Interviewer: The target is a DUF3870 domain-containing protein from Clostridium.

Target sequence: MRKNKIFISAYSKLPQGISAAEIYVEAAMSLVVDRNTGTIYDMECTLATDIAKEYIKDIVVGRNINQIDDIIQDIKDNYLGTAQRAVIAVLTNCYKRYMLVHVNFDENK

Starting minibinder sequence: SKEEAAETFRKRADDFQIALLKALMKLVERKLEASGLSEKEKRRIRRKAQRILMRLADAMDEIINEIEAEILNAN

Predicted starting complex, target first:
Amino acid sequence: MRKNKIFISAYSKLPQGISAAEIYVEAAMSLVVDRNTGTIYDMECTLATDIAKEYIKDIVVGRNINQIDDIIQDIKDNYLGTAQRAVIAVLTNCYKRYMLVHVNFDENK
Amino acid sequence: SKEEAAETFRKRADDFQIALLKALMKLVERKLEASGLSEKEKRRIRRKAQRILMRLADAMDEIINEIEAEILNAN
């Protein structure tokens, strides 16, 4: 493939529950993204079940990371699992890293 | 509520972090453009600055998580 594909990964650790013991949901996510366009070619994340992993992948792959608010809304609306907040956080953390590595800080460099 | 305060903090902290990372990277680019360095050296320094700023992003993510946790665990 002739695209300038880049690999981005991020990690999130969110507090869970209200118990006296600190309980956290940990999530890692990796994306393969076009550096110039923001098109997401592939995604992997550390959810507990293969069904959940594939479902999030179906929402994310083919979308544009620069339209992250739209992707987050789809997750809020359609992924009703207990790890929803962790998925949104780790996706947001991937976006933060994409902003650092692509050279376009406005519509064009 | 604590939950509302934590959500507001998280949203605002994430927005601030994104703006900060963009501003720092933009500053790096402007200084490299003004530097007189070769394109090879500019690419090298740009890549290094990106890696350094990724470490900052990681540290800020941890701080944001910790503060959010403190808000949720109050009382």
């Amino acid at each position: 493939m002739r695209k300038n594909k880049i690999f981005i990964s991020a990690y999130s650790k969110l507090p869970q529950g209200i118990s006296a013991a600190e309980i956290y949901v940990e999530a890692a996510m990796s994306l393969v993204v076009d550096r110039n366009t923001g098109t997401i070619y592939d995604m992997e994340c550390t959810l507990a079940t293969d069904i959940a992993k594939e479902y999030i992948k179906d929402i994310v792959v083919g979308r544009n990371i620069n339209q992250i608010d739209d992707i987050i809304q789809d997750i809020k609306d359609n992924y009703l699992g207990t790890a929803q907040r962790a998925v949104i956080a780790v996706l947001t953390n991937c976006y933060k890293r994409y902003m650092l590595v692509h050279v376009n800080f406005d519509e064009n460099k | 509520s604590k939950e509302e305060a934590a959500e507001t903090f998280r949203k605002r902290a994430d927005d601030f972090q994104i703006a900060l990372l963009k501003a720092l990277m933009k500053l790096v680019e402007r200084k490299l453009e003004a530097s007189g360095l070769s394109e090879k050296e500019k690419r090298r320094i740009r890549r290094k600055a990106q890696r350094i700023l990724m470490r900052l992003a990681d540290a800020m993510d941890e701080i944001i998580n910790e503060i959010e946790a403190e808000i949720l665990n109050a009382n």

The structures and binding effects here are model predictions, so experiments might show something different.

The first mutant changes aspartate 58 to glutamate and alanine 69 to threonine in the binder's second helix. Asp58 forms a salt bridge with the target's Arg97, and Ala69 rests against its Pro15. Would you expect the pair to destabilise the complex?

Designer: No, its predicted stability stays about the same, so the starting design remains the current lead. Glu58 only grazes target Arg97, and Thr69 brushes target Pro15 and Tyr24. Both original contacts fade at little cost, which suggests neither is essential.

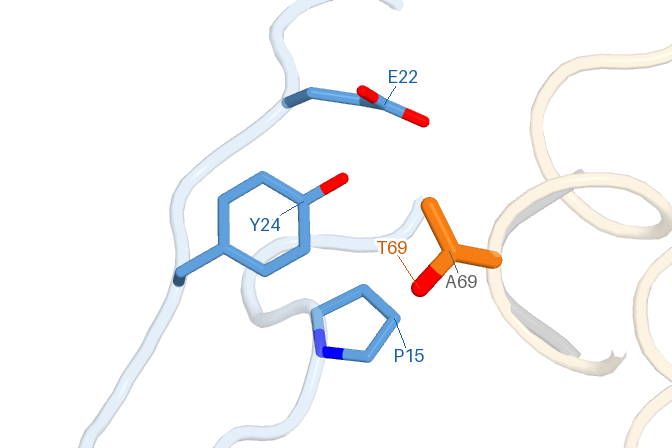
Alanine 69 to threonine, with the old side chain in gray, the new one in orange, and target Pro15, Glu22 and Tyr24 in blue. In every panel, a dashed line is a polar contact in that particular model; the text goes by what most predictions agree on, which may be fewer bonds.

Interviewer: In the same helix, Gln50 hydrogen-bonds to the backbone of target Leu100. Might changing glutamine 50 to isoleucine make binding poorer?

Designer: No, binding should be similar, and the mutation is left out. Isoleucine cannot make that bond and hardly reaches Leu100, though binder Met54 now lies against target Arg97, perhaps compensating.

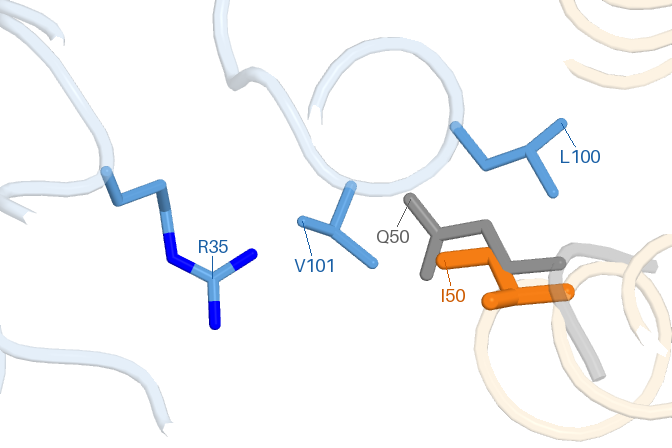
Glutamine 50 to isoleucine, with target Arg35, Leu100 and Val101.

Interviewer: One turn along, binder Leu53 leans on target Leu100. Is leucine 53 to phenylalanine tolerated without loss of affinity?

Designer: Yes, with predicted affinity about unchanged, so leucine stays. The ring meets the same Leu100 and finds no further partner, so its extra bulk seems to add little.

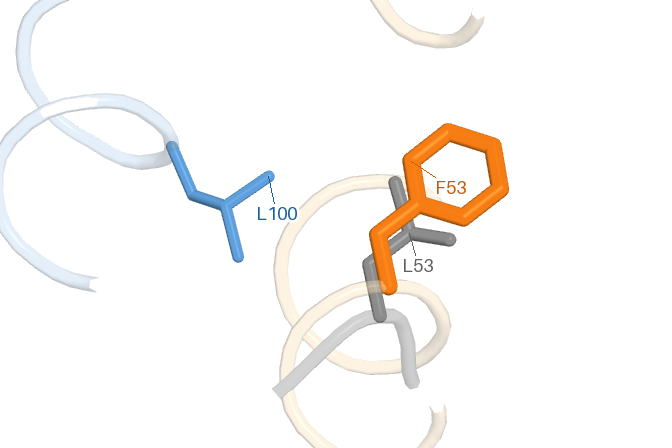
Leucine 53 to phenylalanine, with target Leu100.

Interviewer: Leu21, in the binder's first helix, also touches target Leu100. Leucine 21 to aspartate: keep or toss?

Designer: Either, as far as predicted binding goes, and the current lead stands. Aspartate still sits against Leu100. Burying a charge is usually costly, so this position may be partly open to water.

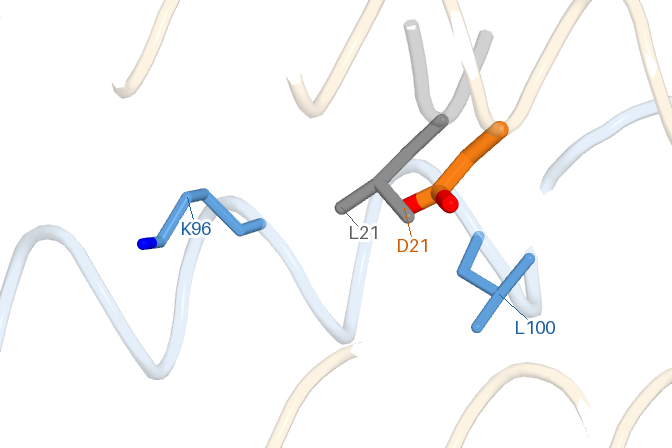
Leucine 21 to aspartate, with target Lys96 and Leu100.

Interviewer: Next come aspartate 14 to glutamate and aspartate 61 to asparagine. Asp14, in the first helix, lies against target Thr92 and Lys96 and salt-bridges the lysine. Asp61, in the second, salt-bridges target Lys96 and Arg97. What does the pair do to affinity?

Designer: It raises predicted affinity, and this mutant becomes the current lead. Glu14 gives up Thr92 but keeps its packing and salt bridge with Lys96. Asn61 hydrogen-bonds to target Asn93 and Lys96 in place of the old salt bridges. Binder Gln50 and Met54 also settle against target Val101 and Arg97, respectively. A longer acid and a neutral amide may fit around Lys96 better than two aspartates, but I cannot credit either mutation alone.

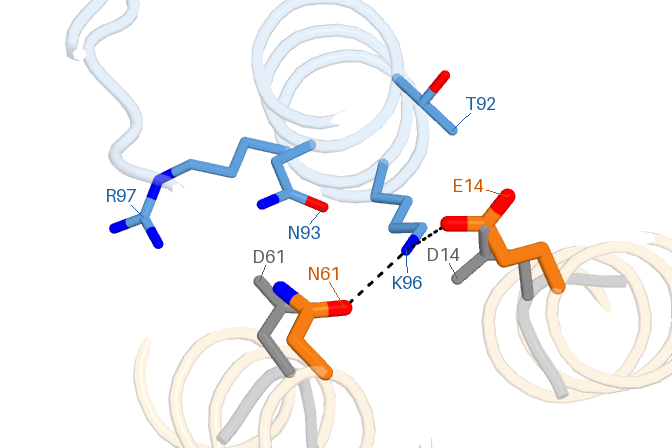
Aspartate 14 to glutamate and aspartate 61 to asparagine, with target Thr92, Asn93, Lys96 and Arg97.

Interviewer: Now take glutamate 7 to tyrosine with asparagine 61 to glycine. Glu7, early in the first helix, just brushes target Lys76, while Asn61 has those new hydrogen bonds. Would you expect a less stable complex?

Designer: Yes, it is predicted to be far less stable, so both are dropped. Tyr7 lies against Lys76, but Gly61 makes no lasting contact, and binder Glu14 loses its packing against target Lys96. Glycine removes the hydrogen-bonding side chain and tends to loosen helices, a plausible cause, although the tyrosine may contribute.

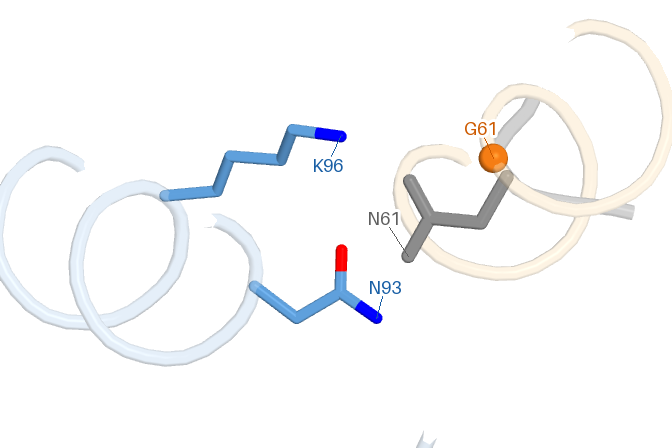
Asparagine 61 to glycine, with target Asn93 and Lys96.

Interviewer: In the current lead, first-helix Glu29 skims target Val103 and Phe105. Might glutamate 29 to aspartate give poorer binding?

Designer: No, similar binding is expected, and glutamate stays. The shorter acid falls out of steady contact, while binder Ile18 picks up target Met99. Position 29 appears peripheral.

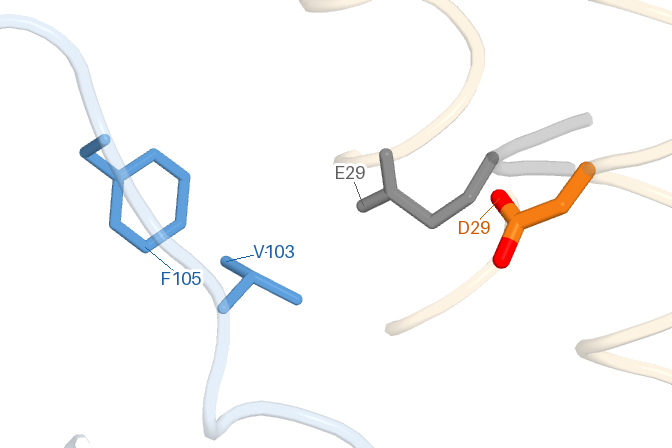
Glutamate 29 to aspartate, with target Val103 and Phe105.

Interviewer: Further along that helix, Glu33 has no consistent partner on the target. Is glutamate 33 to tryptophan tolerated?

Designer: Yes, modelled affinity is about the same, so it is not carried forward. Even tryptophan makes no stable contact, which suggests this position lies outside the binding surface.

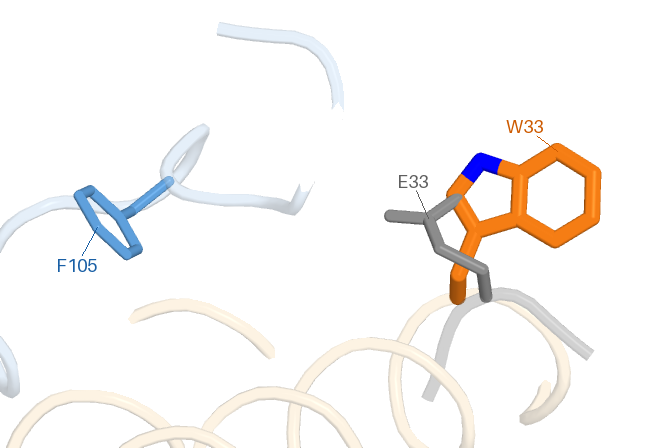
Glutamate 33 to tryptophan, with target Phe105.

Interviewer: In the second helix, Met54 rests on target Arg97 and Leu100, while Arg55 has no regular contact. Methionine 54 to leucine with arginine 55 to leucine: keep or toss?

Designer: Predicted binding is indifferent, so the current lead stands. Leu54 covers the same target residues, Leu55 stays unengaged, and binder Ile18 and Leu21 gain contact with target Met99. Leucine seems an adequate nonpolar substitute for methionine here.

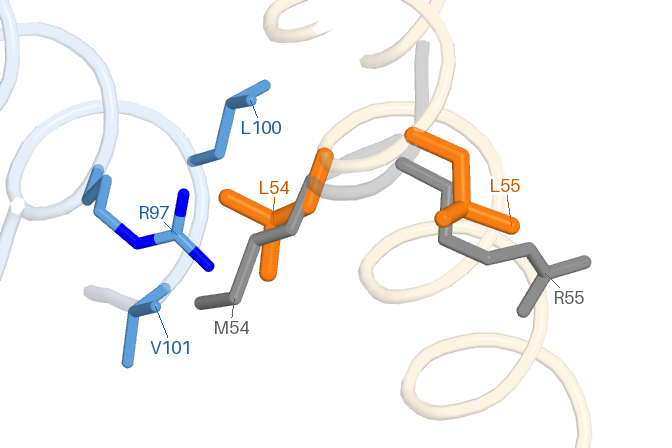
Methionine 54 to leucine and arginine 55 to leucine, with target Arg97, Leu100 and Val101.

Interviewer: Another mutant combines methionine 25 to tryptophan with methionine 54 to arginine. Met25, in the first helix, lightly touches target Leu100 and Val103, and Met54 sits on target Arg97 and Leu100. What happens to affinity?

Designer: It is predicted to fall, and neither is kept. Trp25 finds no steady partner, and Arg54 puts its positive charge beside target Arg97. The binder shifts: its Leu21 leaves target Leu100 and joins binder Ile18 on target Met99, its Gln50 loses target Val101, and its Glu68 meets target Pro15. Charge repulsion is a likely contributor, though the bulky tryptophan could also matter.

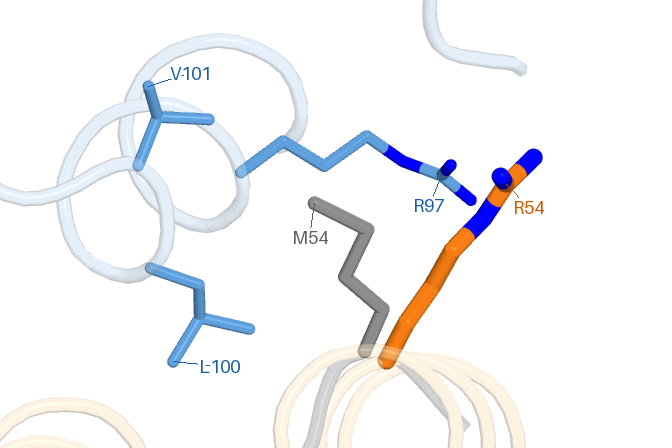
Methionine 54 to arginine, with target Arg97, Leu100 and Val101.

Interviewer: Binder Leu21 and Leu53 reach target Leu100 from different helices. Is leucine 21 to isoleucine with leucine 53 to proline worth it?

Designer: Probably not. Binding is predicted to weaken, so both leucines stay. Both replacements still touch Leu100, as binder Met25 now does, and Ile21 adds target Lys96, but binder Gln50 slips off target Val101. Proline lacks the backbone hydrogen a helix needs and may distort this stretch, although isoleucine could share the blame.

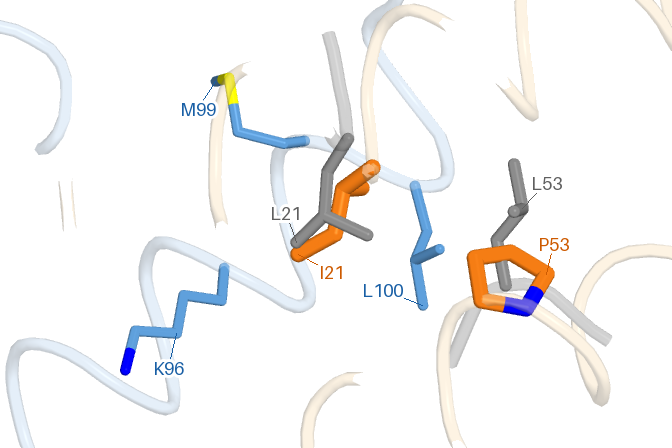
Leucine 21 to isoleucine and leucine 53 to proline, with target Lys96, Met99 and Leu100.

Interviewer: Consider arginine 12 to leucine with glutamine 50 to arginine. Arg12, in the first helix, has no lasting target contact. Gln50 bonds to the backbone of target Leu100 and leans on Val101 beside it. Would these destabilise the complex?

Designer: No, computed stability is much the same, and the current lead is unchanged. Leu12 remains out of contact. Arg50 lies against target Leu100 and Val101 and hydrogen-bonds to both backbones. The cost of restraining a long, well-hydrated side chain may cancel the added bonding.

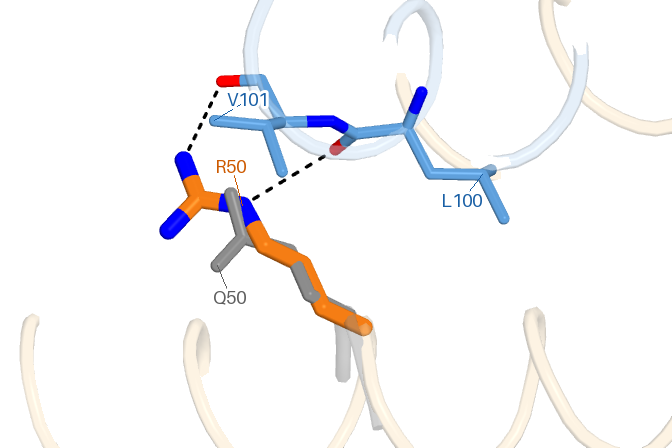
Glutamine 50 to arginine, with target Leu100 and Val101.

Interviewer: Binder Glu14 packs and pairs with target Lys96, while Asn73, near the second helix's end, grazes target Gly17 and Ile18. Might glutamate 14 to arginine with asparagine 73 to alanine bind more poorly?

Designer: Yes, far poorer binding is expected, and both are discarded. The prediction cannot place the binder reliably, so there are no new contacts to read. I suspect that putting a positive charge beside Lys96 turns attraction into repulsion, but the alanine's effect is not separated out.

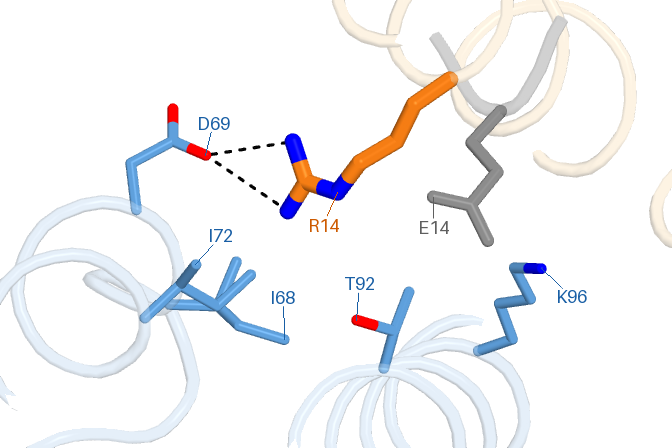
Glutamate 14 to arginine, with target residues including Asp69, Thr92 and Lys96.

Interviewer: Alongside the Glu14 salt bridge, first-helix Gln17 lies against target Lys96 and hydrogen-bonds to it. Is glutamate 14 to tyrosine with glutamine 17 to glutamate tolerated?

Designer: No, a large loss of affinity is predicted, so neither goes forward. Tyr14 rests on target Thr92 and Lys96, Glu17 takes over the salt bridge, and binder Leu21 gains target Met99. These contacts do not explain the drop. Possibly it matters exactly where the acid sits around Lys96.

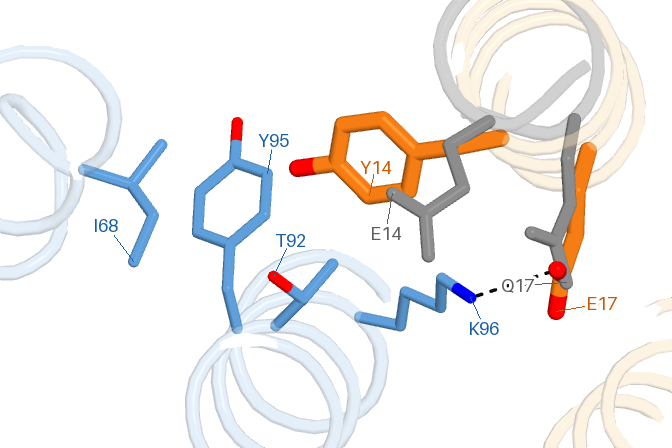
Glutamate 14 to tyrosine and glutamine 17 to glutamate, with target Ile68, Thr92, Tyr95 and Lys96.

Interviewer: Back to binder Leu21, against target Leu100. Leucine 21 to valine, alone: keep or toss?

Designer: Toss, since predicted binding worsens. Valine still reaches Leu100, but the distant binder Asn65 loses its hydrogen bond to the backbone of target Lys13. Aspartate is tolerated at 21, so smaller size alone is a poor explanation. Branching next to the backbone, which isoleucine shares, may alter how the helices sit.

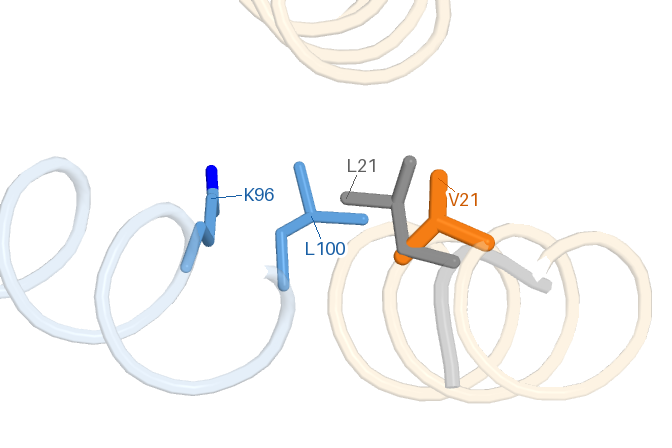
Leucine 21 to valine, with target Lys96 and Leu100.

Interviewer: Binder Asn73 makes only glancing contact with Gly17 and Ile18 in a target loop. Is asparagine 73 to tyrosine worth it?

Designer: Probably, yes. A gain in binding is predicted, and this mutant becomes the current lead, retaining Glu14 and Asn61. Tyr73 lies against target Gln16 and Gly17. Glycine leaves its backbone accessible, and a broad, flat ring probably covers that surface better than a small amide.

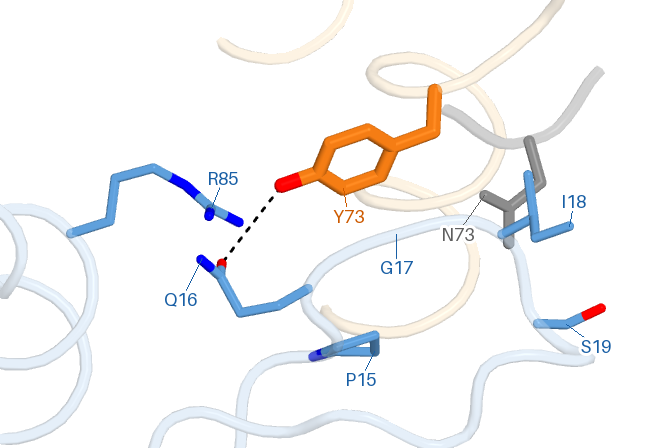
Asparagine 73 to tyrosine, with target residues including Gln16, Gly17 and Ile18.

Interviewer: Second-helix Asn65 hydrogen-bonds to the backbone of target Lys13 and touches Leu14 on the same strand. Would you expect asparagine 65 to lysine to destabilise the complex, and what does it do to affinity?

Designer: It reduces predicted affinity sharply, so asparagine stays. Lysine preserves both contacts, but binder Ala69 comes off target Pro15, and binder Arg10 ends up near the like-charged target Lys76. The longer side chain may keep its bond only by nudging the binder out of position.

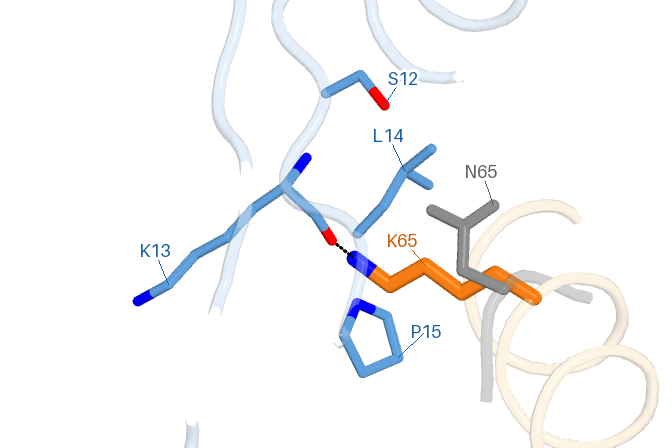
Asparagine 65 to lysine, with target Ser12, Lys13, Leu14 and Pro15.

Interviewer: Which design comes out best overall?

Designer: The one carrying aspartate 14 to glutamate, aspartate 61 to asparagine and asparagine 73 to tyrosine. It is predicted to bind far better than the start, with a confidently modelled interface.

Final sequence: SKEEAAETFRKRAEDFQIALLKALMKLVERKLEASGLSEKEKRRIRRKAQRILMRLADAMNEIINEIEAEILYAN

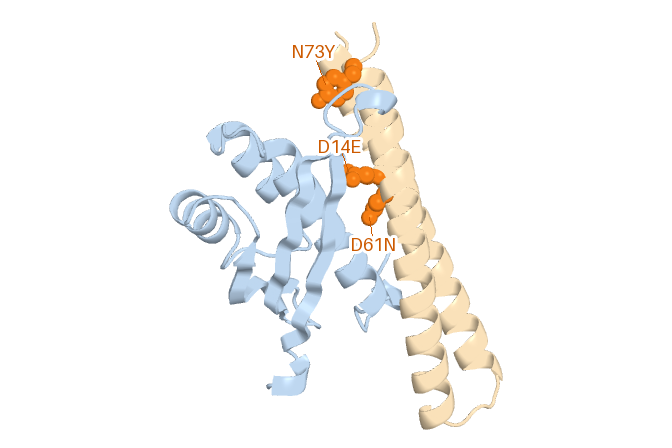
The final complex, with the target in pale blue, the binder in pale orange, and side chains that differ from the start as orange spheres.

Interviewer: So what does this target want from a binder?

Designer: The predictions favor a polar cluster around target Lys96, with glutamate at binder position 14, glutamine at 17 and asparagine at 61, though that evidence comes from paired mutations. Along the target's strand and loop from Lys13 to Gly17, they favor a compact asparagine at binder position 65 and an aromatic tyrosine at 73, each supported by a single mutation.

Binder Ile18, Leu21, Leu53 and Met54 supply nonpolar packing around target Tyr95, Met99 and Leu100, with some latitude in side chain. The substitutions at binder positions 29, 33 and 50 bring no predicted gain.

The predictions argue against valine at 21 and lysine at 65. With less certainty, because each comes with another mutation, they also argue against arginine or tyrosine at 14, glycine at 61, proline at 53, and a positive charge at 54 facing the target's Arg97.